Mutational analysis of a nanobody modelled against KorC

An aspartate at the very end of the chain, an acid that directly follows two lysines, is the most distinctive residue of the site examined here on the bacterial protein KorC. The rest of the site combines loop residues from both ends of the chain with several helical positions.

The KorC target sequence is: MSEANIRLECLRPANDGWEQPTGEEVREALKAAGFTGGQAAKALGLGAKGDRTVRRWIGGDSAIPYAAWALLCDFGNLGQIWKKD

The starting nanobody (VHH) sequence is: DVQLVESGGGLVQPGGSLRLSCAASGFTFSSRNMGWFRQAPGKEREFIGAINTKGTVAYYAVSEKGRFTISRDNSKNTLYLQMNSLRPEDTAVYYCAADKDGRFSDRASGYRYWGQGTLVTVSS

The two are predicted to dock like this:
Amino acid sequence: MSEANIRLECLRPANDGWEQPTGEEVREALKAAGFTGGQAAKALGLGAKGDRTVRRWIGGDSAIPYAAWALLCDFGNLGQIWKKD
Amino acid sequence: DVQLVESGGGLVQPGGSLRLSCAASGFTFSSRNMGWFRQAPGKEREFIGAINTKGTVAYYAVSEKGRFTISRDNSKNTLYLQMNSLRPEDTAVYYCAADKDGRFSDRASGYRYWGQGTLVTVSS
């Protein structure tokens, strides 16, 4: 069992205190899901050049969209963050 | 009938350690994220940390980082909290809780089932 290096603010519902994860937090979510970048791209349905899209999120060159982040969290067993309390 | 029963509380000296247990029955323990909270006299209930259904990932409140470890044993329907380097300000009633519906929440409103609590007193 390991401690997650993802801020709890990143695990909140959209429009209810959610904060944009950093590239490192995206990398941590990939680890939790057991995904390579390519596996994540496939699982998230990103299509052609999806590997590059994931690399850009990890590198901080672009922000991961909430929907992609939420699904990634679910794959990583970090909870279904879109559900209301 | 759903039950969460905390145990292992007691009096401990500053710098000491204590392991709390939470025995669950009446629901599918392995399908719920679990959390630990505490409440000191005159204060609001405070989030300590939470652990996912498989026990592979845990989150902690920033203030408790590094001193407390959450674990679970799904074969025994039991949640644990290992507390090290205890301080007088850790004195509180400690509660375990089971999440409502798959949320991994740091808020009490995200939890459906609650235990009655176990008292931890840290005193020199």

All structures and outcomes are computed rather than measured, with each effect taken from a comparison of how predicted interfaces are rated. Residues are numbered sequentially along each chain, not by an antibody scheme, and belong to the nanobody unless marked as KorC or target residues. Each candidate is built on and compared with the baseline, the best design up to that point.

The first candidate carries A58->S, which adds a hydroxyl to a small CDR2 residue. The starting design has no reliable pose on KorC, so none of its residues can be assigned contacts. In silico the candidate is about level with the baseline and is not kept. Its placement is also uncertain.

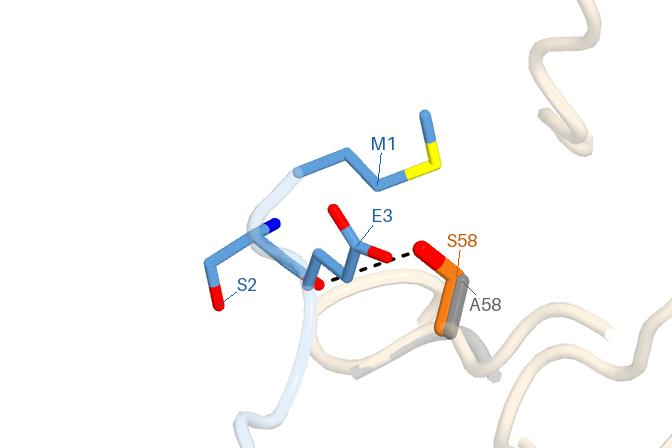
A58->S is shown with target M1, S2 and E3, with the old side chain in gray, the new one in orange and target residues in blue. Throughout, dashed lines are the polar contacts of just the one model drawn; only those that persist from model to model count as bonds in the text.

R107->W exchanges a flexible cation in CDR3 for a large aromatic ring. This candidate underperforms the baseline and has no dependable pose. Either the lost charge or the added bulk could be responsible.

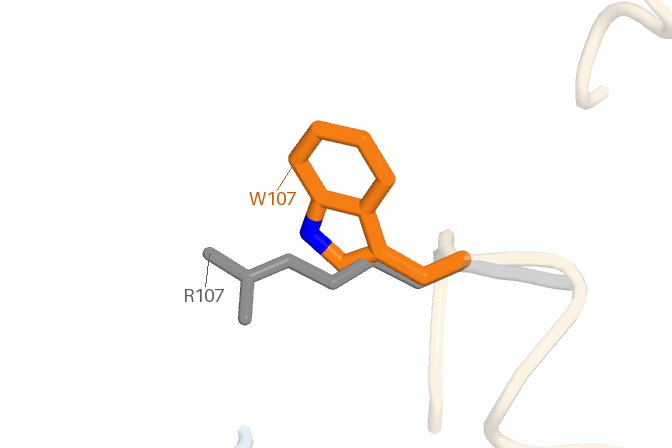
R107->W is shown with the old binder laid onto the new pose and no target residue close enough to draw.

R107->E reverses the charge at the same position, while S109->N places an amide nearby in CDR3. The pair underperforms in silico. No trustworthy interface emerges, and the two effects cannot be separated.

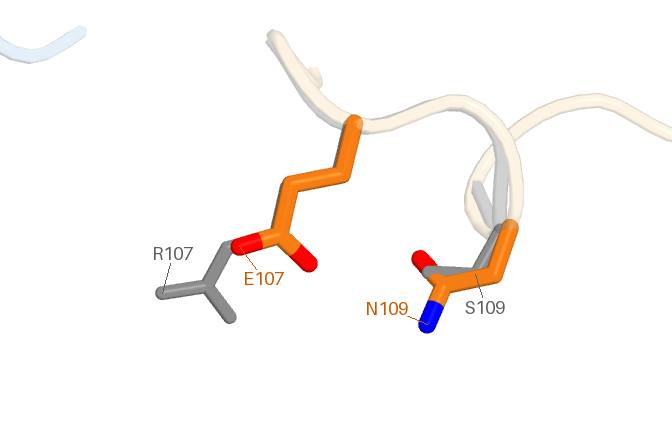
R107->E and S109->N are shown with the old binder laid onto the new pose and no target residue within drawing range.

In CDR2, T56->E replaces a short polar side chain with a longer acid. The computed result is essentially unchanged, and the baseline stands. Negative charge here is not enough to settle the nanobody on KorC.

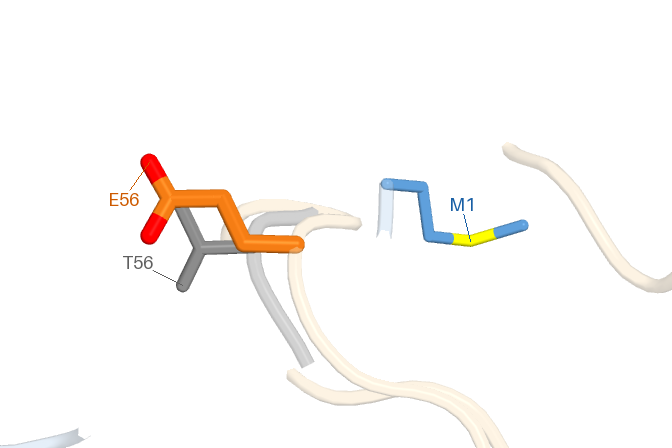
T56->E is shown with target M1.

R103->Y and D106->L together trade two charged CDR3 residues for an aromatic and an aliphatic one. The candidate underperforms the baseline. Its pose remains unresolved, so there is no sign that the added nonpolar surface finds a partner.

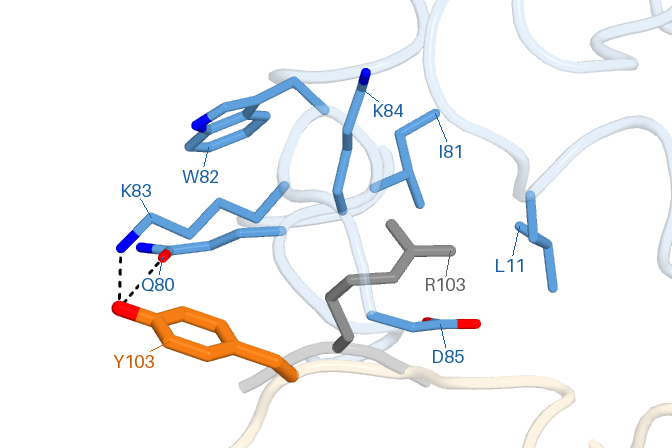
R103->Y is shown with target L11 and Q80 through D85.

The next candidate carries R103->Y alone. It too underperforms, again without a clear pose. The mutation is therefore unfavorable by itself, perhaps because tyrosine lacks the charge and flexibility of arginine.

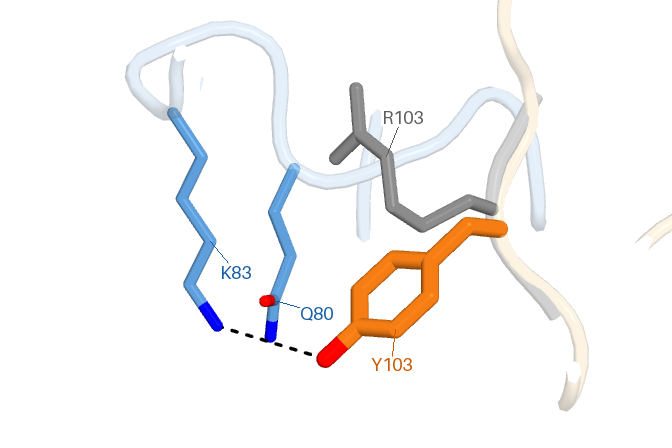
R103->Y is shown with target Q80 and K83, with the old binder laid onto the new pose.

A58->K adds a positive charge to CDR2, and R103->E reverses one in CDR3. In silico the baseline outperforms this combination. The result fits a preference for arginine at 103, but no contacts can be trusted and K58 may share the cost.

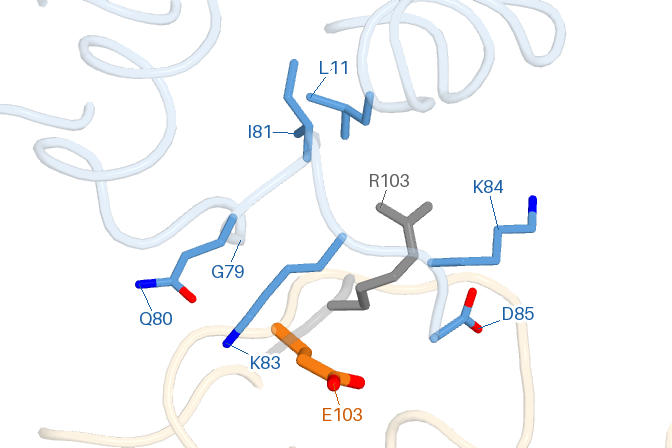
R103->E is shown with target residues including L11, K83, K84 and D85.

V57->F and D106->W put large aromatic rings in place of a small CDR2 hydrophobe and a CDR3 acid. Together they underperform. The prediction offers no firm placement from which to explain the loss.

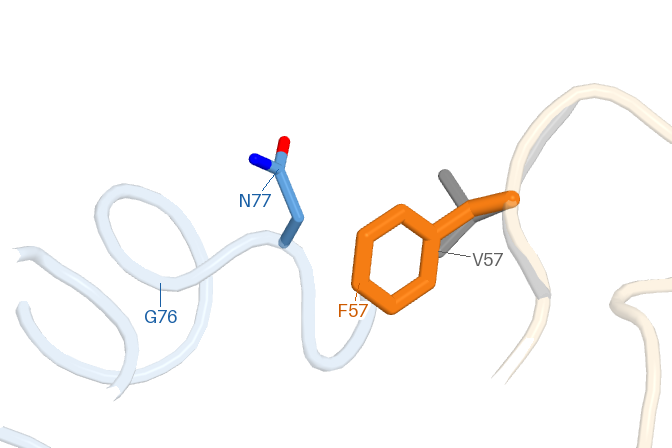
V57->F is shown with target G76 and N77, with the old binder laid onto the new pose.

T56->F swaps the CDR2 threonine for a nonpolar ring. The candidate roughly ties with the baseline and is set aside, its pose undetermined. Since an acid and an aromatic give the same outcome, position 56 seems to matter little in this background.

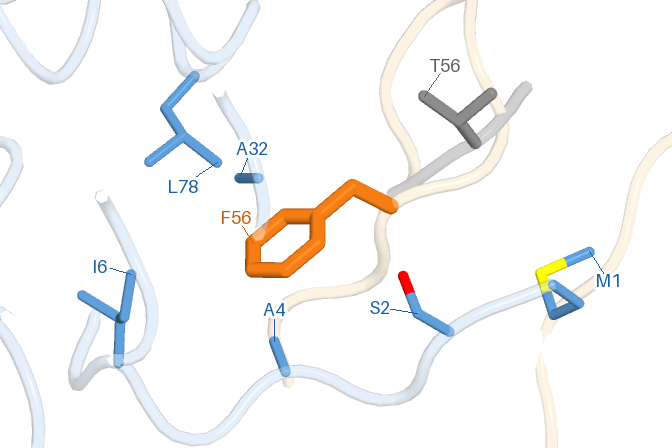
T56->F is shown with target M1, S2, A4, I6, A32 and L78.

R103->K and R107->N remove both CDR3 arginines, retaining a positive charge only at 103. The double mutant underperforms in silico and yields no reliable contacts. Lysine may be a poor substitute, or the cost may lie entirely at 107.

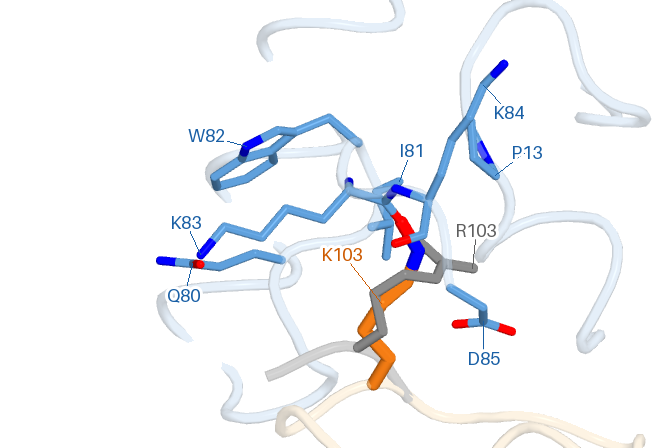
R103->K is shown with target P13 and Q80 through D85.

T56->V and V57->N invert the polar and nonpolar pattern of two adjacent CDR2 residues. Predicted performance stays about the same, and the starting design remains the baseline. The nanobody still lacks a definite position on the target.

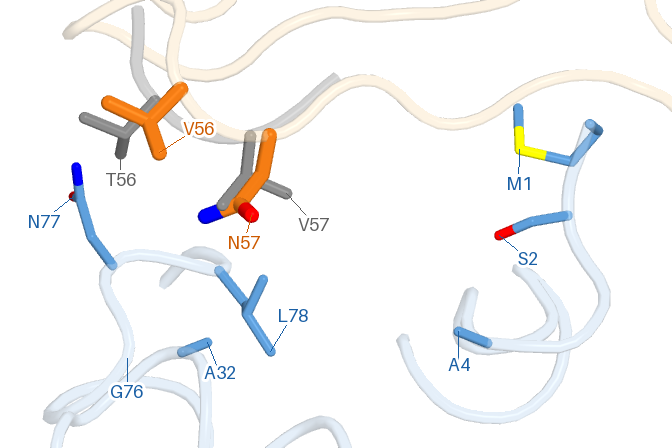
T56->V and V57->N are shown with target residues including S2, A4, A32 and L78.

Y59->R in CDR2 and D101->Y in CDR3 replace an aromatic and an acid, neither with assignable contacts. This candidate outperforms the baseline in silico, and both mutations are carried forward. A defined pose now appears, in which R59 hydrogen-bonds to the backbone of KorC I6 and lies against KorC L8 and L11, while the backbone of Y101 bonds to target K83. Arginine plausibly suits this surface because its aliphatic stem can cover leucines while its tip reaches the main chain. Neither mutation is tested alone, so the gain belongs to the pair.

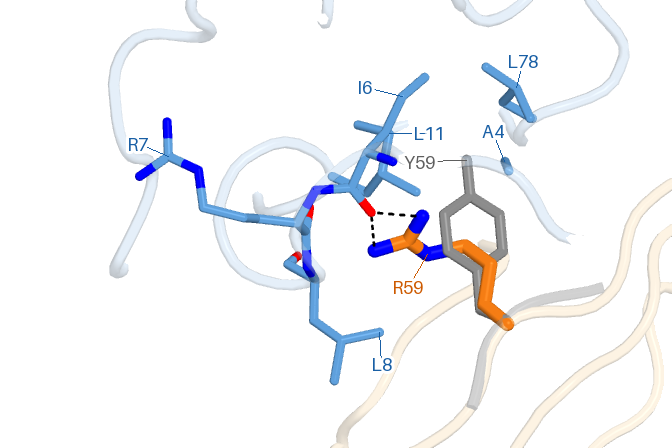
Y59->R is shown with target A4, I6, R7, L8, L11 and L78.

V57->Y enlarges a CDR2 residue that rests against target A4 and L78. The candidate outperforms the baseline and takes its place. Y57 keeps the contact with target L78 and adds a hydrogen bond to the backbone of target I6. Elsewhere, N52 and T53 engage KorC N77 and R103 bonds to the backbone of KorC L11, while Y60 leaves target E3 and R107 leaves target R12. Tyrosine probably helps by combining a broad nonpolar face with a polar group that can anchor it.

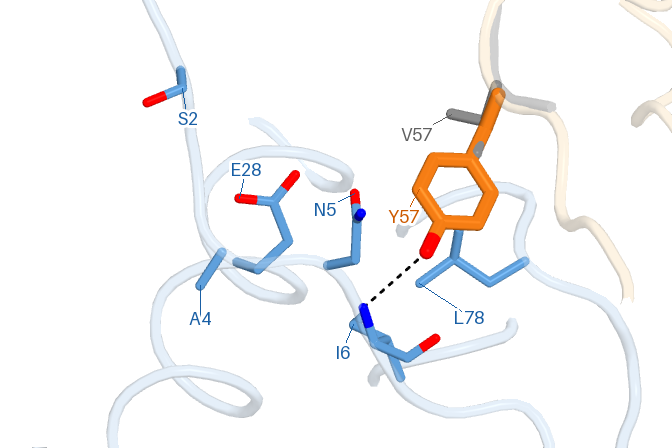
V57->Y is shown with target S2, A4, N5, I6, E28 and L78.

N52->H alters a CDR2 asparagine that sits against KorC N77 and hydrogen-bonds to its backbone. In silico the candidate underperforms by a wide margin. The pose is no longer reliable, which suggests that the bulkier imidazole cannot reproduce the close fit of the amide.

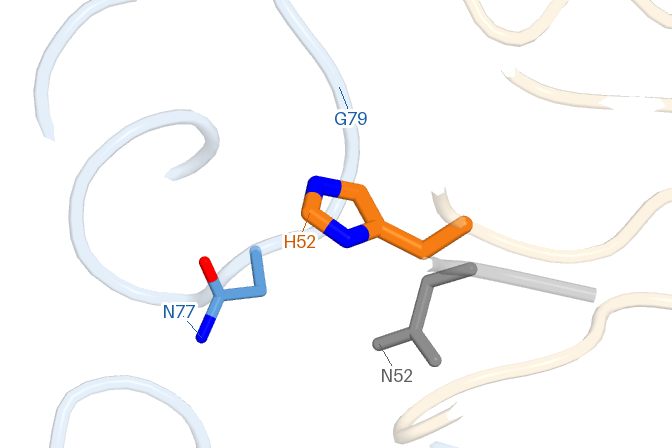
N52->H is shown with target N77 and G79.

N52->T changes the same partner of target N77, and G110->A adds a methyl group to a CDR3 glycine that only grazes target D85. This pair also underperforms heavily and loses the defined pose. Threonine may be too short to make the asparagine's hydrogen bond, although alanine could also restrict the shape of CDR3.

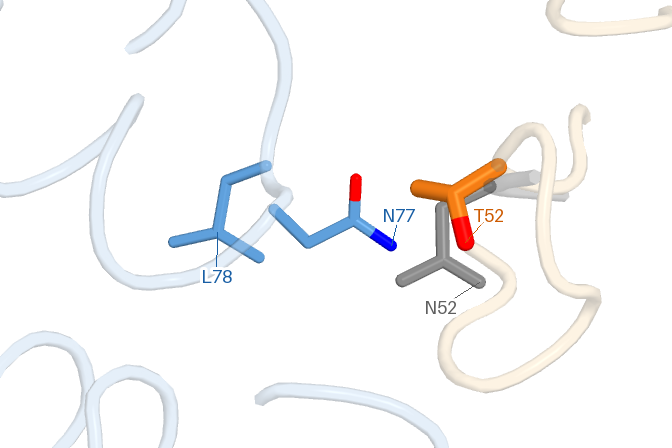
N52->T is shown with target N77 and L78.

R59->Y restores the original tyrosine where arginine lies on KorC L8 and L11, and G102->L replaces a CDR3 glycine that forms a backbone-to-backbone hydrogen bond with KorC Q80. The candidate strongly outperforms the baseline in silico, and both mutations are kept. Y59 rests on target N5 and L8, whereas L102 merely brushes target G79. N52 moves its hydrogen bond from the backbone of KorC N77 to that of G76, K54 meets KorC N77, and T56 bonds to the backbone of KorC A32. F47 loses target L8, and T53 loses its bond to target N77. The gain may reflect a better seating of CDR2 as a whole, but it cannot be assigned to either mutation.

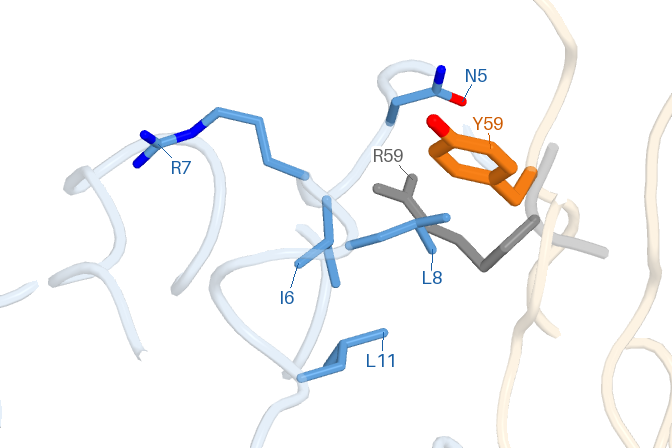
R59->Y is shown with target N5, I6, R7, L8 and L11.

Y59->W enlarges the ring that covers target N5 and L8. The candidate underperforms sharply. W59 retains target L8 and bonds to the backbone of target I6, and R103 gains target I81, but T56 loses KorC A32 and Y57 loses KorC S2. The earlier bonds from positions 52 and 102 to the backbone of target N77 and Q80 return. Tryptophan thus appears to push the interface toward the arrangement seen with arginine at 59, and its new hydrogen bond does not compensate.

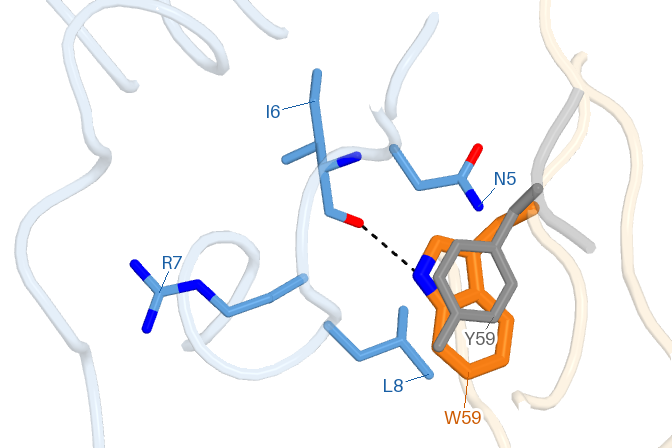
Y59->W is shown with target N5, I6, R7 and L8.

Y101->H and R103->P alter two CDR3 residues that lie against the terminal KorC D85. R103 also forms a salt bridge with that aspartate and hydrogen-bonds to the backbone of KorC L11 and K83. The baseline far outperforms this candidate in silico. H101 holds no stable contact and P103 touches only target I81, while L102 moves against target D85 and Y57 loses target E28. Proline can supply neither the charge nor the hydrogen-bond donors of arginine, a likely cause of the drop, though H101 may contribute.

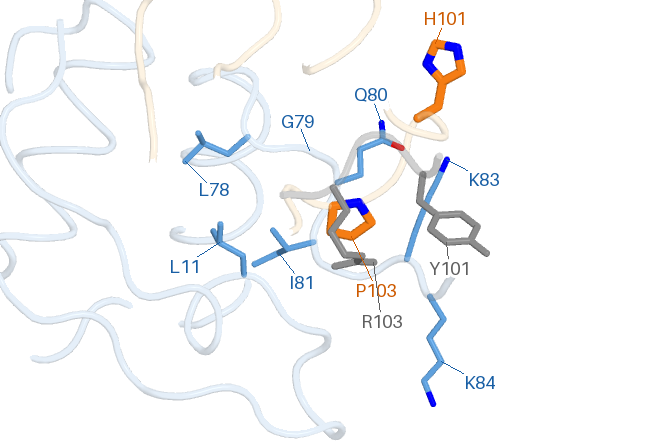
R103->P and Y101->H are shown with target residues including L11, I81, K83 and K84.

T53->W and Y57->V change a CDR2 threonine in light contact with KorC N77 and a tyrosine that spans KorC S2, I6, E28, A32 and L78 and bonds to the I6 backbone. The result underperforms severely. W53 still only skims target N77, and V57 reaches only target A4. The pose shifts, with T56 bonding to the backbone of target S2 in place of A32, Y59 picking up target A4 and I6, and N52 losing target G76 and N77. Removal of the tyrosine is a plausible cause, given the earlier effect of V57->Y alone, but a cost from W53 is not excluded.

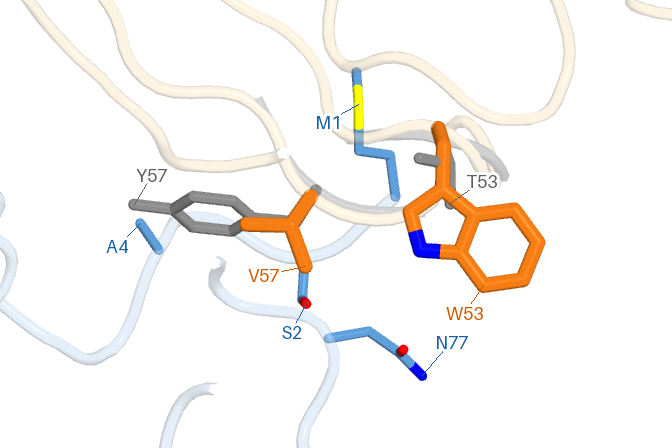
Y57->V and T53->W are shown with target M1, S2, A4 and N77, with the old binder laid onto the new pose.

The best design overall is the one produced by R59->Y and G102->L, which differs from the start by V57->Y, D101->Y and G102->L. It far outperforms the starting design in silico, and its interface is predicted with confidence.

Its sequence is: DVQLVESGGGLVQPGGSLRLSCAASGFTFSSRNMGWFRQAPGKEREFIGAINTKGTYAYYAVSEKGRFTISRDNSKNTLYLQMNSLRPEDTAVYYCAADKYLRFSDRASGYRYWGQGTLVTVSS

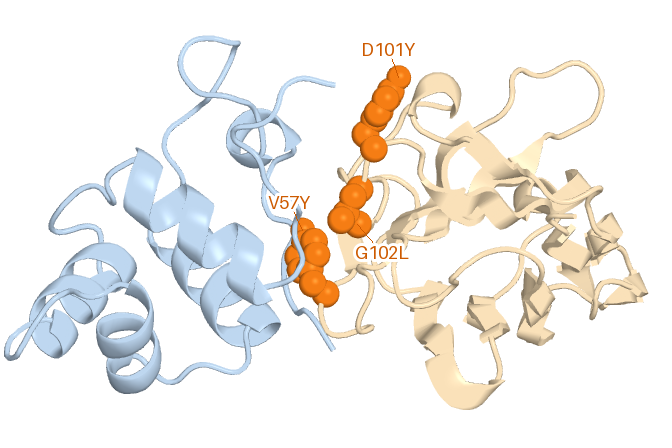
The final complex is shown with KorC in pale blue, the nanobody in pale orange and the side chains that differ from the start as orange spheres.

Against KorC, the predictions favor a CDR2 that covers nonpolar side chains while hydrogen-bonding to exposed backbone. Tyrosine at 57 is central, linking target S2 and I6 with target E28, A32 and L78. It is supported by asparagine at 52 against target G76 and N77 and, in the presence of L102, by tyrosine at 59 on target N5 and L8. K54, T56 and the backbone of A58 and Y60 complete this part of the modelled interface. In CDR3, the predictions favor arginine at 103, pairing with target D85 and bonding to the target backbone, with Y101 beside the same aspartate. F104 covers target L11 and L78, although no mutation tests it.

The clearest changes to avoid, on these predictions, are histidine at 52 and tryptophan at 59. Every candidate that replaces N52, Y57, R103, D106 or R107 also underperforms, though some of that evidence comes from paired mutations or uncertain poses. Added bulk is not in itself expected to strengthen binding, and the favored side chains are those whose size and polar groups fit without displacing their neighbors' contacts.